# Reviewing an antibody Fv against a 2Fe-2S ferredoxin-type domain

The target is a 2Fe-2S ferredoxin-type domain-containing protein from Cellvibrionaceae, and the binder is an antibody Fv with one heavy and one light variable domain.

Target sequence: MPIDLCSVEIIDTQEKIELPINTNLTALEEMGIDAIPFSCRAGCCGSCAIEITQGIENLDPPNPEEKDFLACLGYQSDEYRLACQCNLFGSISLKKAV

Starting design, heavy and light chains: VH: QVQLQQSGADLVRPGASVKLSCTASGFPLTFYAMHWVKQRPEQGLEWIGRIFPLAGDTKYAPKFQDKATLTADTSSNTAYLQLSSLTSEDTAVYYCGRGDVFDSWGQGTTLTVSS VL: DIVMTQSQKLMSTSVGDRVSITCKASQIVNNALAWYQQKPGQSPKPLIYLASRRNTGVPDRFTGSGSGTDFTLTINNVQSDDLADYFCLQSYEDPYTFGAGTKLELK

Folding the sequences together gives this model.
């Protein structure tokens, strides 16, 4: 079976990484990419907060718990996600949330 | 070829514990959340929980929180479901699934709990 | 918990027909909805994810539509191989929950 590959562009470092479809973005750490820090991986620490600059429709939608947590961190706009809660279904561009 | 191979059928007595396995081939287990599901004819499909094997983080459905323990061994590319204090209500087919959209399913493990 | 309701438990059809199977969520799940096919004695086979995207190898005659709470799996030009149970899954909010299924059989 062919593997569908999606491109993840990290604007901060200009890195482009290919990941299989349906992959959680924590796979970036397994690939040795350190642009996004992952601490808890359960969506409760905020270290993996990112801004999706292109392709947000290619991620599964945030659930209410993720939305509430991001709002508590001050990230209220829809383009902000917790990378550890994102599954990839097409190409995206992102940067670390500031 | 992506494949999830589950352990064979098991017959156990009430009160015992059992550990079911799900071995992945064709992909590294660390790239995906791995899910477990219980299927019974009258109750349908019930989500047990998921594990992220890279860090070992787990999440459980409330009704399974005191029943199930999810673990993974990344060196053997295998996820595990342990069920404790077995009763007849635990008689079911158990599936593992890859990723949040379950794009691959194991073949299922039939567990029978009987005196 | 989000309840996923498939109002039709059993549907009878003929080869060549068009069939629509519905799934309704008790709360908004956006597009975090998938469809599966299961035949007796087999594991589920993935059909649709994110409400409308086909899994690899799934024929074009299977289409998914809807968003929010109301979802439909449409099978065009039903083949004998399509006779199975069909169920939905919401993956929007923990715990993940499944529909009870719709059995498709020949008249």
């Amino acid at each position: 079976m062919p593997i569908d590959l999606c491109s993840v562009e990290i604007i901060d470092t200009q890195e482009k990484i290919e990941l299989p479809i349906n992959t959680n973005l924590t796979a970036l750490e397994e690939m040795g990419i350190d642009a996004i820090p992952f601490s808890c991986r359960a969506g409760c620490c905020g270290s993996c907060a990112i801004e999706i600059t292109q392709g947000i429709e290619n991620l599964d939608p945030p659930n209410p718990e993720e939305k509430d947590f991001l709002a508590c961190l001050g990230y209220q706009s829809d383009e902000y996600r917790l990378a550890c809660q994102c599954n990839l279904f097409g190409s995206i561009s992102l940067k670390k949330a500031v | 070829q992506v494949q999830l191979q589950q352990s064979g059928a098991d017959l156990v007595r009430p009160g015992a514990s059992v550990k079911l396995s799900c071995t992945a081939s064709g992909f590294p287990l660390t790239f995906y959340a791995m899910h477990w599901v219980k299927q019974r004819p009258e109750q349908g499909l019930e989500w047990i929980g998921r594990i992220f094997p890279l860090a070992g983080d787990t999440k459980y459905a409330p009704k399974f929180q005191d029943k199930a323990t999810l673990t993974a061994d990344t060196s053997s590319n295998t996820a595990y479901l342990q069920l404790s204090s077995l009763t007849s209500e635990d008689t079911a087919v158990y599936y593992c699934g890859r990723g949040d959209v379950f794009d691959s399913w194991g073949q299922g493990t039939t567990l029978t709990v009987s005196s | 918990d989000i309840v996923m309701t498939q109002s039709q438990k059993l549907m009878s059809t003929s080869v060549g027909d068009r069939v629509s199977i519905t799934c309704k969520a008790s709360q908004i799940v956006n597009n975090a909805l998938a469809w599966y096919q299961q035949k007796p004695g087999q594991s589920p086979k993935p059909l649709i994810y994110l409400a409308s995207r086909r899994n690899t190898g799934v024929p074009d005659r299977f289409t998914g539509s809807g968003s929010g709470t109301d979802f439909t799996l449409t099978i065009n030009n039903v083949q004998s191989d399509d006779l199975a149970d069909y169920f939905c899954l919401q993956s929007y909010e923990d715990p993940y929950t499944f529909g009870a299924g719709t059995k498709l059989e020949l008249k």

## The site

Residues are numbered sequentially along each chain, not by an antibody scheme. All structures and outcomes here were computed; no effect described has been tested at the bench.

The heavy chain covered one side of the target's site. Its first loop lay over Pro20, Thr23, Ala27, Glu30 and Met31, its second reached Arg41, and its third met Asn22, Asn87 and Phe89. The light chain covered the other side, from Glu57 to Pro64, and shared Phe89. The site mixes greasy patches with exposed backbone and a few charges.

## Light-chain loops two and three, and heavy loop three

Round 1 was light R53S. Arg53 hydrogen-bonded to the target's backbone at Glu57 and Phe89 and to Asn58. The variant was a poorer predicted binder, so the working design stayed as it was. Ser53 could not be placed with confidence; it is probably too short to replace a long side chain serving three partners.

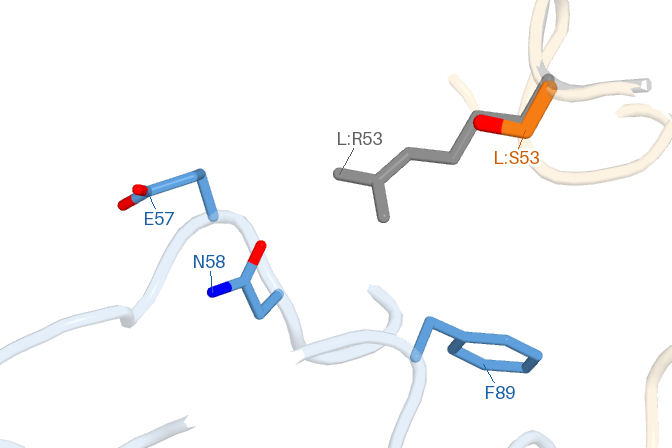
Light R53S near the target's Glu57, Asn58 and Phe89, with the old side chain gray, the new one orange and target residues blue. Here and below, any dashes link polar atoms that lie close in one sampled model; the text counts only contacts that most of the models share.

Round 2 joined light L50I/Y92W. Leu50 packed against the target's Asp60 and Phe89, and Tyr92 against Pro61, Asn63 and Pro64. The pair was expected to hurt badly and was dropped. Neither new residue settled into a trustworthy position, and the round cannot say which swap did the damage.

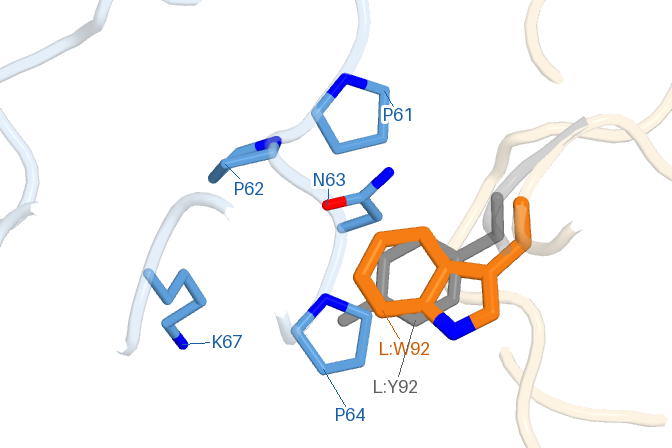
Light Y92W beside the target's Pro61, Pro62, Asn63, Pro64 and Lys67.

Round 3 joined heavy D100Y/D103H. Asp100 hydrogen-bonded to and packed on the target's Asn87, but sat near Asp60, a like charge. Asp103 hydrogen-bonded to and packed on Asn22. The double variant was a much poorer predicted binder, and the working design was kept. Neither replacement had a reliable modelled position, so the two effects remained tangled.

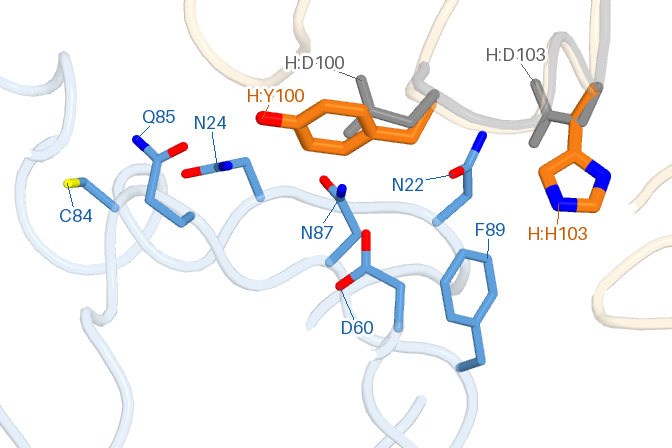
Heavy D100Y/D103H laid onto the earlier design's pose, near the target's Asn22, Asp60, Asn87 and Phe89.

## Heavy loop two, light loop one, and heavy loop three

Round 4 was heavy F52Q. Phe52 packed on the target's Asn24 and nothing else. Predicted binding came out level, and the swap was not carried forward. Gln52 only grazed Asn24, and heavy Phe31 lost its contact with Met31. With so little contact at position 52, there was probably little to lose.

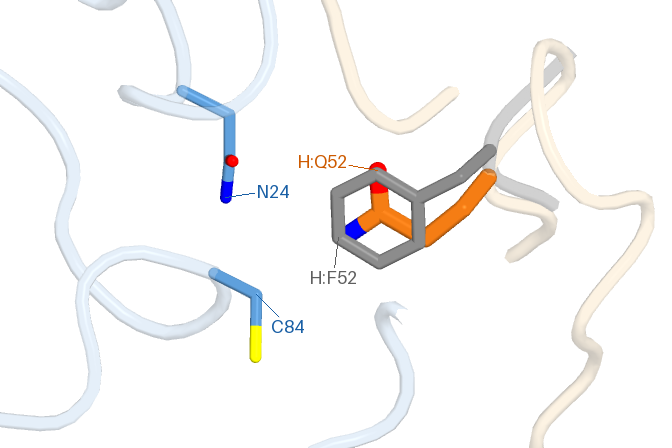
Heavy F52Q near the target's Asn24 and Cys84.

Round 5 was light N30Y, at a residue packed on the target's Pro61. The variant was predicted to bind about as well as before, so Asn30 stayed. Tyr30 kept Pro61 and added a hydrogen bond to Lys67, while light Tyr92 lost its own packing on Pro61. The gain and the loss may have cancelled.

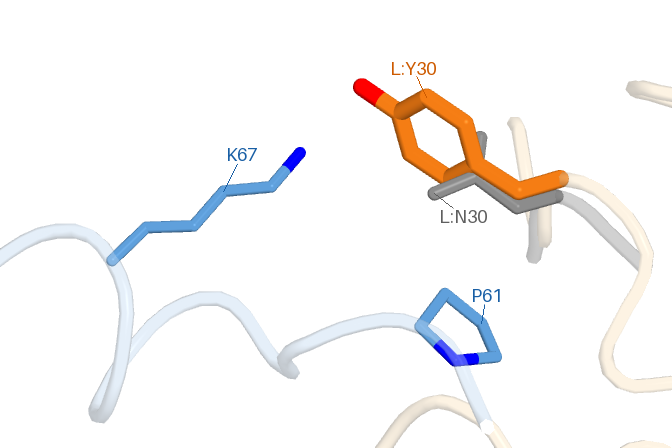
Light N30Y beside the target's Pro61 and Lys67.

Round 6 took heavy D103T alone. Asp103 still held the target's Asn22 through a hydrogen bond and packing. This single swap was expected to hurt severely, and Asp103 was retained. The model gave Thr103 no dependable place. Threonine lacks aspartate's charge, which may matter beside polar Asn22.

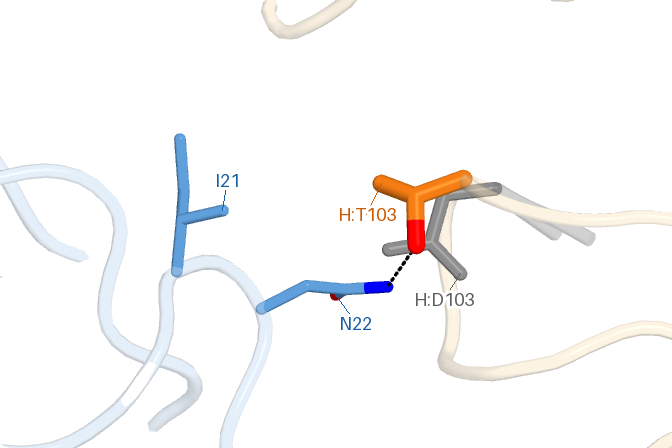
Heavy D103T near the target's Ile21 and Asn22.

## The light framework, then heavy loops one and two

Round 7 was light Y49L, a framework residue whose ring packed on the target's Phe89. It gave a poorer predicted binder, and Tyr49 remained. Leu49 held no lasting contact with the target, and light Tyr92 again lost Pro61. An aromatic side chain probably suits Phe89 better than leucine does.

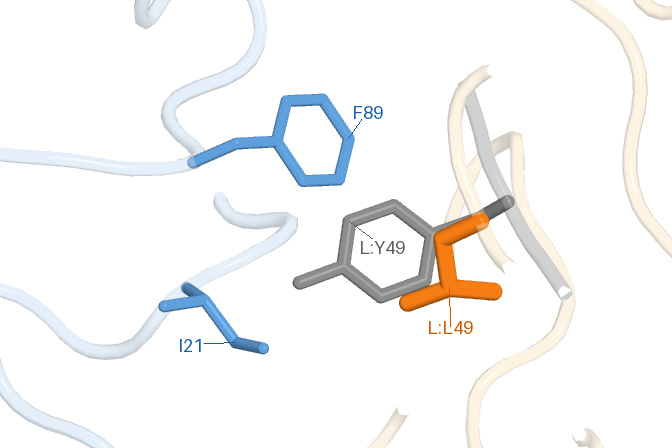
Light Y49L near the target's Ile21 and Phe89.

Round 8 joined heavy Y32F/light Y49M. Tyr32 packed on the target's Asn22 and Thr23, and Tyr49 on Phe89. Together the swaps were expected to hurt, and neither was adopted. Yet Phe32 kept its contacts and added Pro20, while Met49 still packed on Phe89. The listed contacts do not explain the decline.

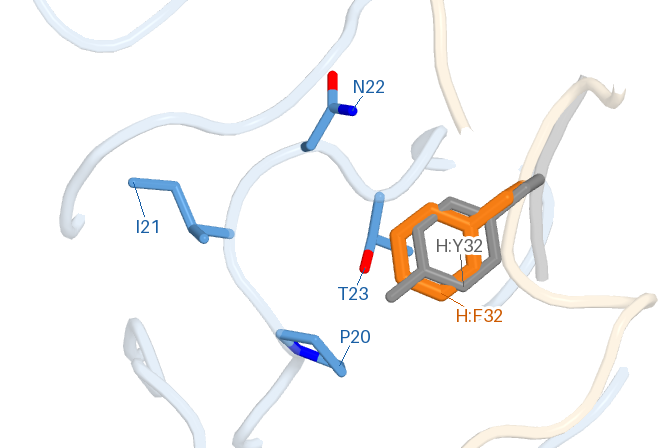
Heavy Y32F near the target's Pro20, Ile21, Asn22 and Thr23.

Round 9 was heavy L54H. Leu54 packed on the target's Glu30 and Arg41. The outcome was a near tie, and the working design kept Leu54. His54 packed on the same two residues and hydrogen-bonded to both. Why those extra bonds brought no predicted benefit is not clear from the contacts.

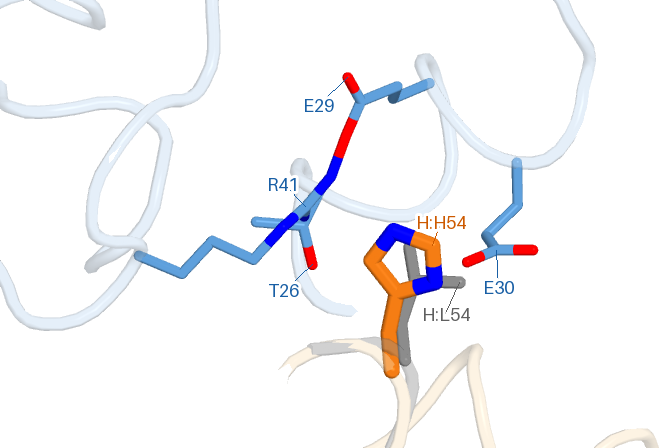
Heavy L54H near the target's Thr26, Glu29, Glu30 and Arg41.

Round 10 was heavy F31N. Phe31 packed on the target's Pro20, Thr23, Ala27, Glu30 and Met31, and its backbone hydrogen-bonded to the backbone of Asn24. The variant was a far poorer predicted binder, so Phe31 stayed. Asn31 had no well-defined position. A small polar side chain is probably a poor substitute for greasy surface here.

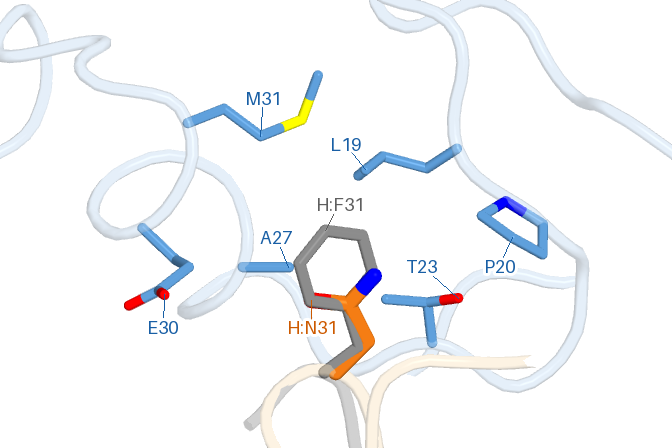
Heavy F31N near the target's Pro20, Thr23, Ala27, Glu30 and Met31.

Round 11 joined heavy F31L/L54F, altering the same broad Phe31 contact and Leu54's packing on the target's Glu30 and Arg41. This pair was a better predicted binder, and both swaps entered the working design. Leu31 touched only Pro20 and Glu30, while Phe54 packed on Glu29 and Glu30. Elsewhere, the backbones of heavy Asp100 and Val101 bonded to Asn22, and light Tyr92's side chain bonded to the backbone of Pro62. Those added bonds may have outweighed the lost packing, but credit cannot be divided between the swaps.

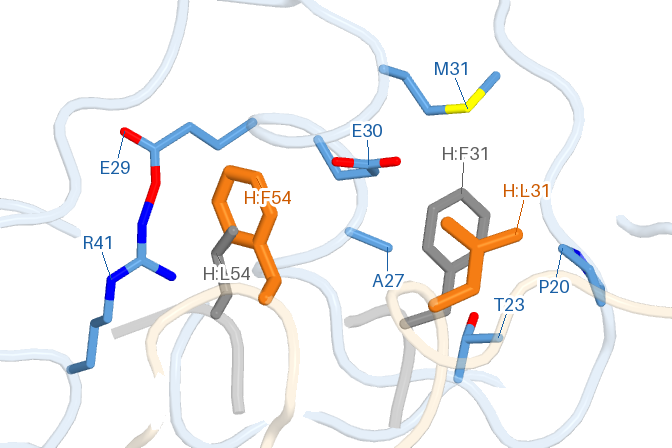
Heavy F31L/L54F near the target's Pro20, Ala27, Glu29, Glu30 and Arg41.

## Heavy loop one, light loop one, and heavy loop two

Round 12 was heavy Y32D. In the new working design, Tyr32 packed on the target's Pro20, Asn22 and Thr23. The swap was expected to hurt badly and was rejected. Asp32 hydrogen-bonded to Thr23 but lost the packing. Heavy Gln1 and Arg98 gained contacts, while heavy Thr30, Asp100 and Val101 each lost one. The loss of the aromatic ring is a likely cause.

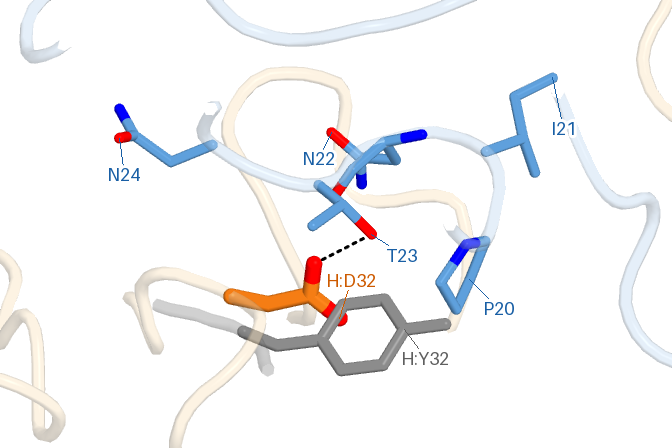
Heavy Y32D near the target's Pro20, Ile21, Asn22, Thr23 and Asn24.

Round 13 was light N30S, again at the residue packed on the target's Pro61. It was a better predicted binder, and Ser30 joined the working design. Ser30 kept Pro61, the backbone of light Tyr92 gained a hydrogen bond to Asn63, and light Glu93 packed on Pro64. The smaller side chain may have let the neighboring loop settle more closely.

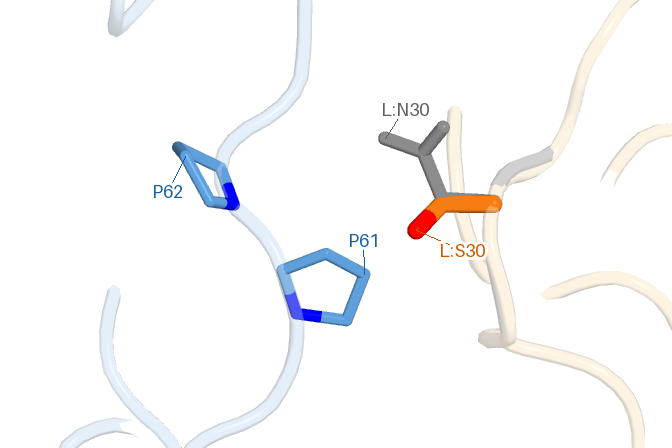
Light N30S beside the target's Pro61 and Pro62.

Round 14 was heavy D57E. Asp57 packed on the target's Arg41 and formed a salt bridge with it. The variant scarcely changed predicted binding, and Asp57 was kept. Glu57 still packed on Arg41, though the salt bridge was no longer seen. Retaining the negative charge may have limited the cost.

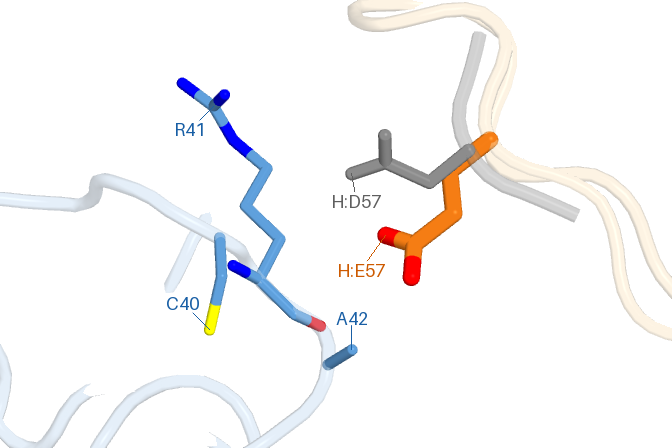
Heavy D57E near the target's Cys40, Arg41 and Ala42.

## Heavy loop one with light loop three, then heavy loop three

Round 15 joined heavy L31Y/light E93Y. Leu31 packed on the target's Pro20, Ala27 and Glu30, and Glu93 on Pro64. The pair was a much poorer predicted binder, leaving the working design unchanged. Tyr31 reached Thr23, Ala27, Glu30 and Met31 and regained the backbone bond to Asn24; Tyr93 kept Pro64. However, the backbone of light Tyr92 lost its bond to Asn63, which may be part of the answer. The swaps were not separated.

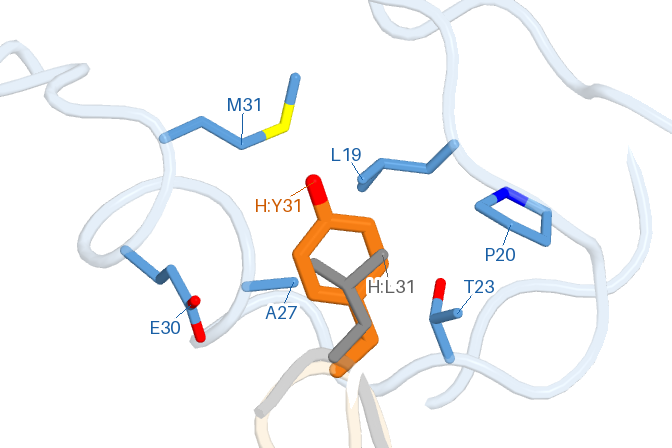
Heavy L31Y near the target's Pro20, Thr23, Ala27, Glu30 and Met31.

Round 16 joined heavy D100F/F102R. Asp100 bonded through its backbone to the target's Asn22 and through its side chain to Asn87, still close to Asp60. Phe102 made only slight contact with Asn22. Together the swaps were expected to hurt greatly, and neither was carried forward. Both new residues were poorly resolved in the model. A large ring at position 100 may fit badly, but Arg102 could equally be responsible.

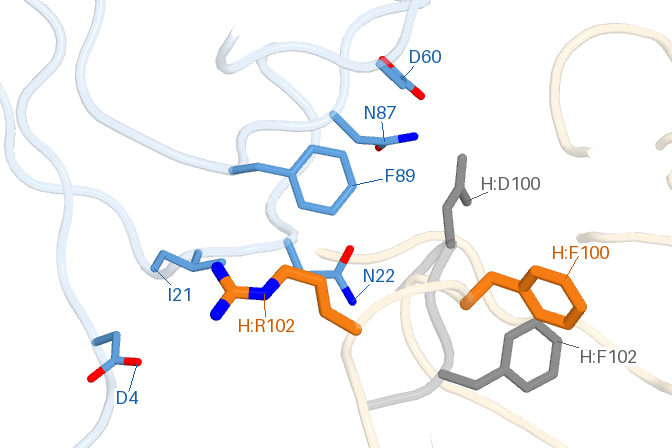
Heavy D100F/F102R near the target's Asn22, Asp60, Asn87 and Phe89.

## Heavy loop two with light loop three, then heavy loop three

Round 17 joined heavy A55K/light Y92R. Ala55 packed on the target's Arg41. Tyr92 packed on Pro61, Asn63 and Pro64 and bonded to Pro62 and Asn63. The result was a far poorer predicted binder, and both original residues stayed. Neither replacement found a convincing position. Lys55 would bring a like charge toward Arg41, a plausible problem, though the contribution of each swap is unknown.

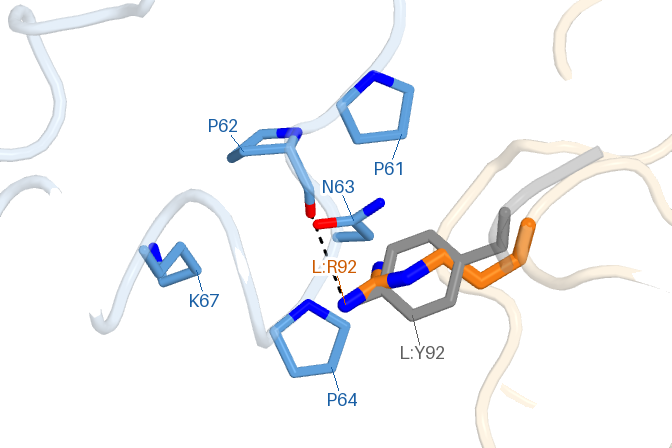
Light Y92R near the target's Pro61, Pro62, Asn63, Pro64 and Lys67.

Round 18 joined heavy D100S/F102M, at the same two positions as round 16. The pair was a better predicted binder, and both swaps were adopted. Ser100 kept the backbone bond to the target's Asn22 but gave up Asn87; Met102, like Phe102, made only slight contact with Asn22. Removing the negative charge near Asp60 may have helped, although Met102's share is unknown.

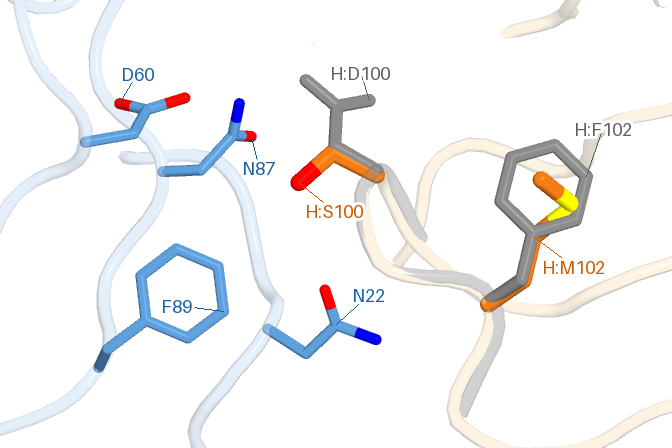
Heavy D100S/F102M near the target's Asn22, Asp60, Asn87 and Phe89.

## The resulting design

The best design carried heavy F31L/L54F/D100S/F102M and light N30S. It was a far better predicted binder than the starting design, with a confidently modelled interface.

Final design, heavy and light chains: VH: QVQLQQSGADLVRPGASVKLSCTASGFPLTLYAMHWVKQRPEQGLEWIGRIFPFAGDTKYAPKFQDKATLTADTSSNTAYLQLSSLTSEDTAVYYCGRGSVMDSWGQGTTLTVSS VL: DIVMTQSQKLMSTSVGDRVSITCKASQIVSNALAWYQQKPGQSPKPLIYLASRRNTGVPDRFTGSGSGTDFTLTINNVQSDDLADYFCLQSYEDPYTFGAGTKLELK

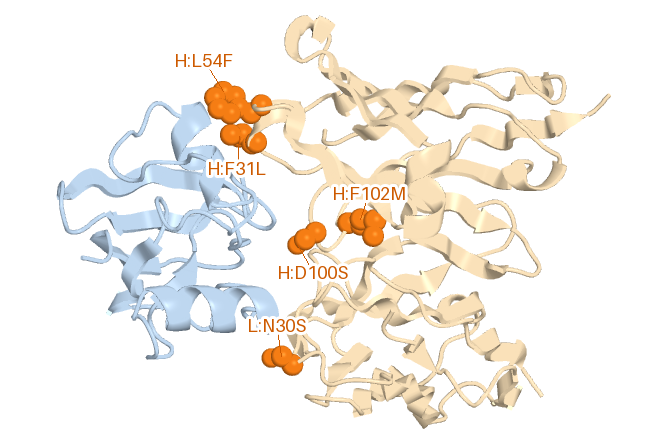
The whole final complex, with the target pale blue, the binder pale orange and the side chains that differ from the start shown as orange spheres.

## What this target wants from a binder

The predictions favor a heavy third loop that holds the target's Asn22. Keep Asp103: threonine alone was expected to hurt badly. At position 100, small, uncharged serine looked best and the large aromatics fared poorly, but every test there was paired with another swap.

In the heavy first loop, keep an aromatic ring at position 32 and avoid aspartate. Position 31 wants a greasy side chain, not asparagine; leucine worked alongside Phe54, while the setback with Tyr31 came with a second change. In the second loop, position 52 tolerated a polar residue, and position 57 tolerated either acid facing Arg41. A lysine at position 55 is a risk, though not one tested alone.

On the light chain, keep long, hydrogen-bonding Arg53 and aromatic Tyr49. Tyr92 is best left alone, since both rounds that replaced it fared badly, though each also changed another residue. Small Ser30 is favored beside Pro61. More contacts did not always mean better predicted binding, so judge a swap by what it does to the whole interface.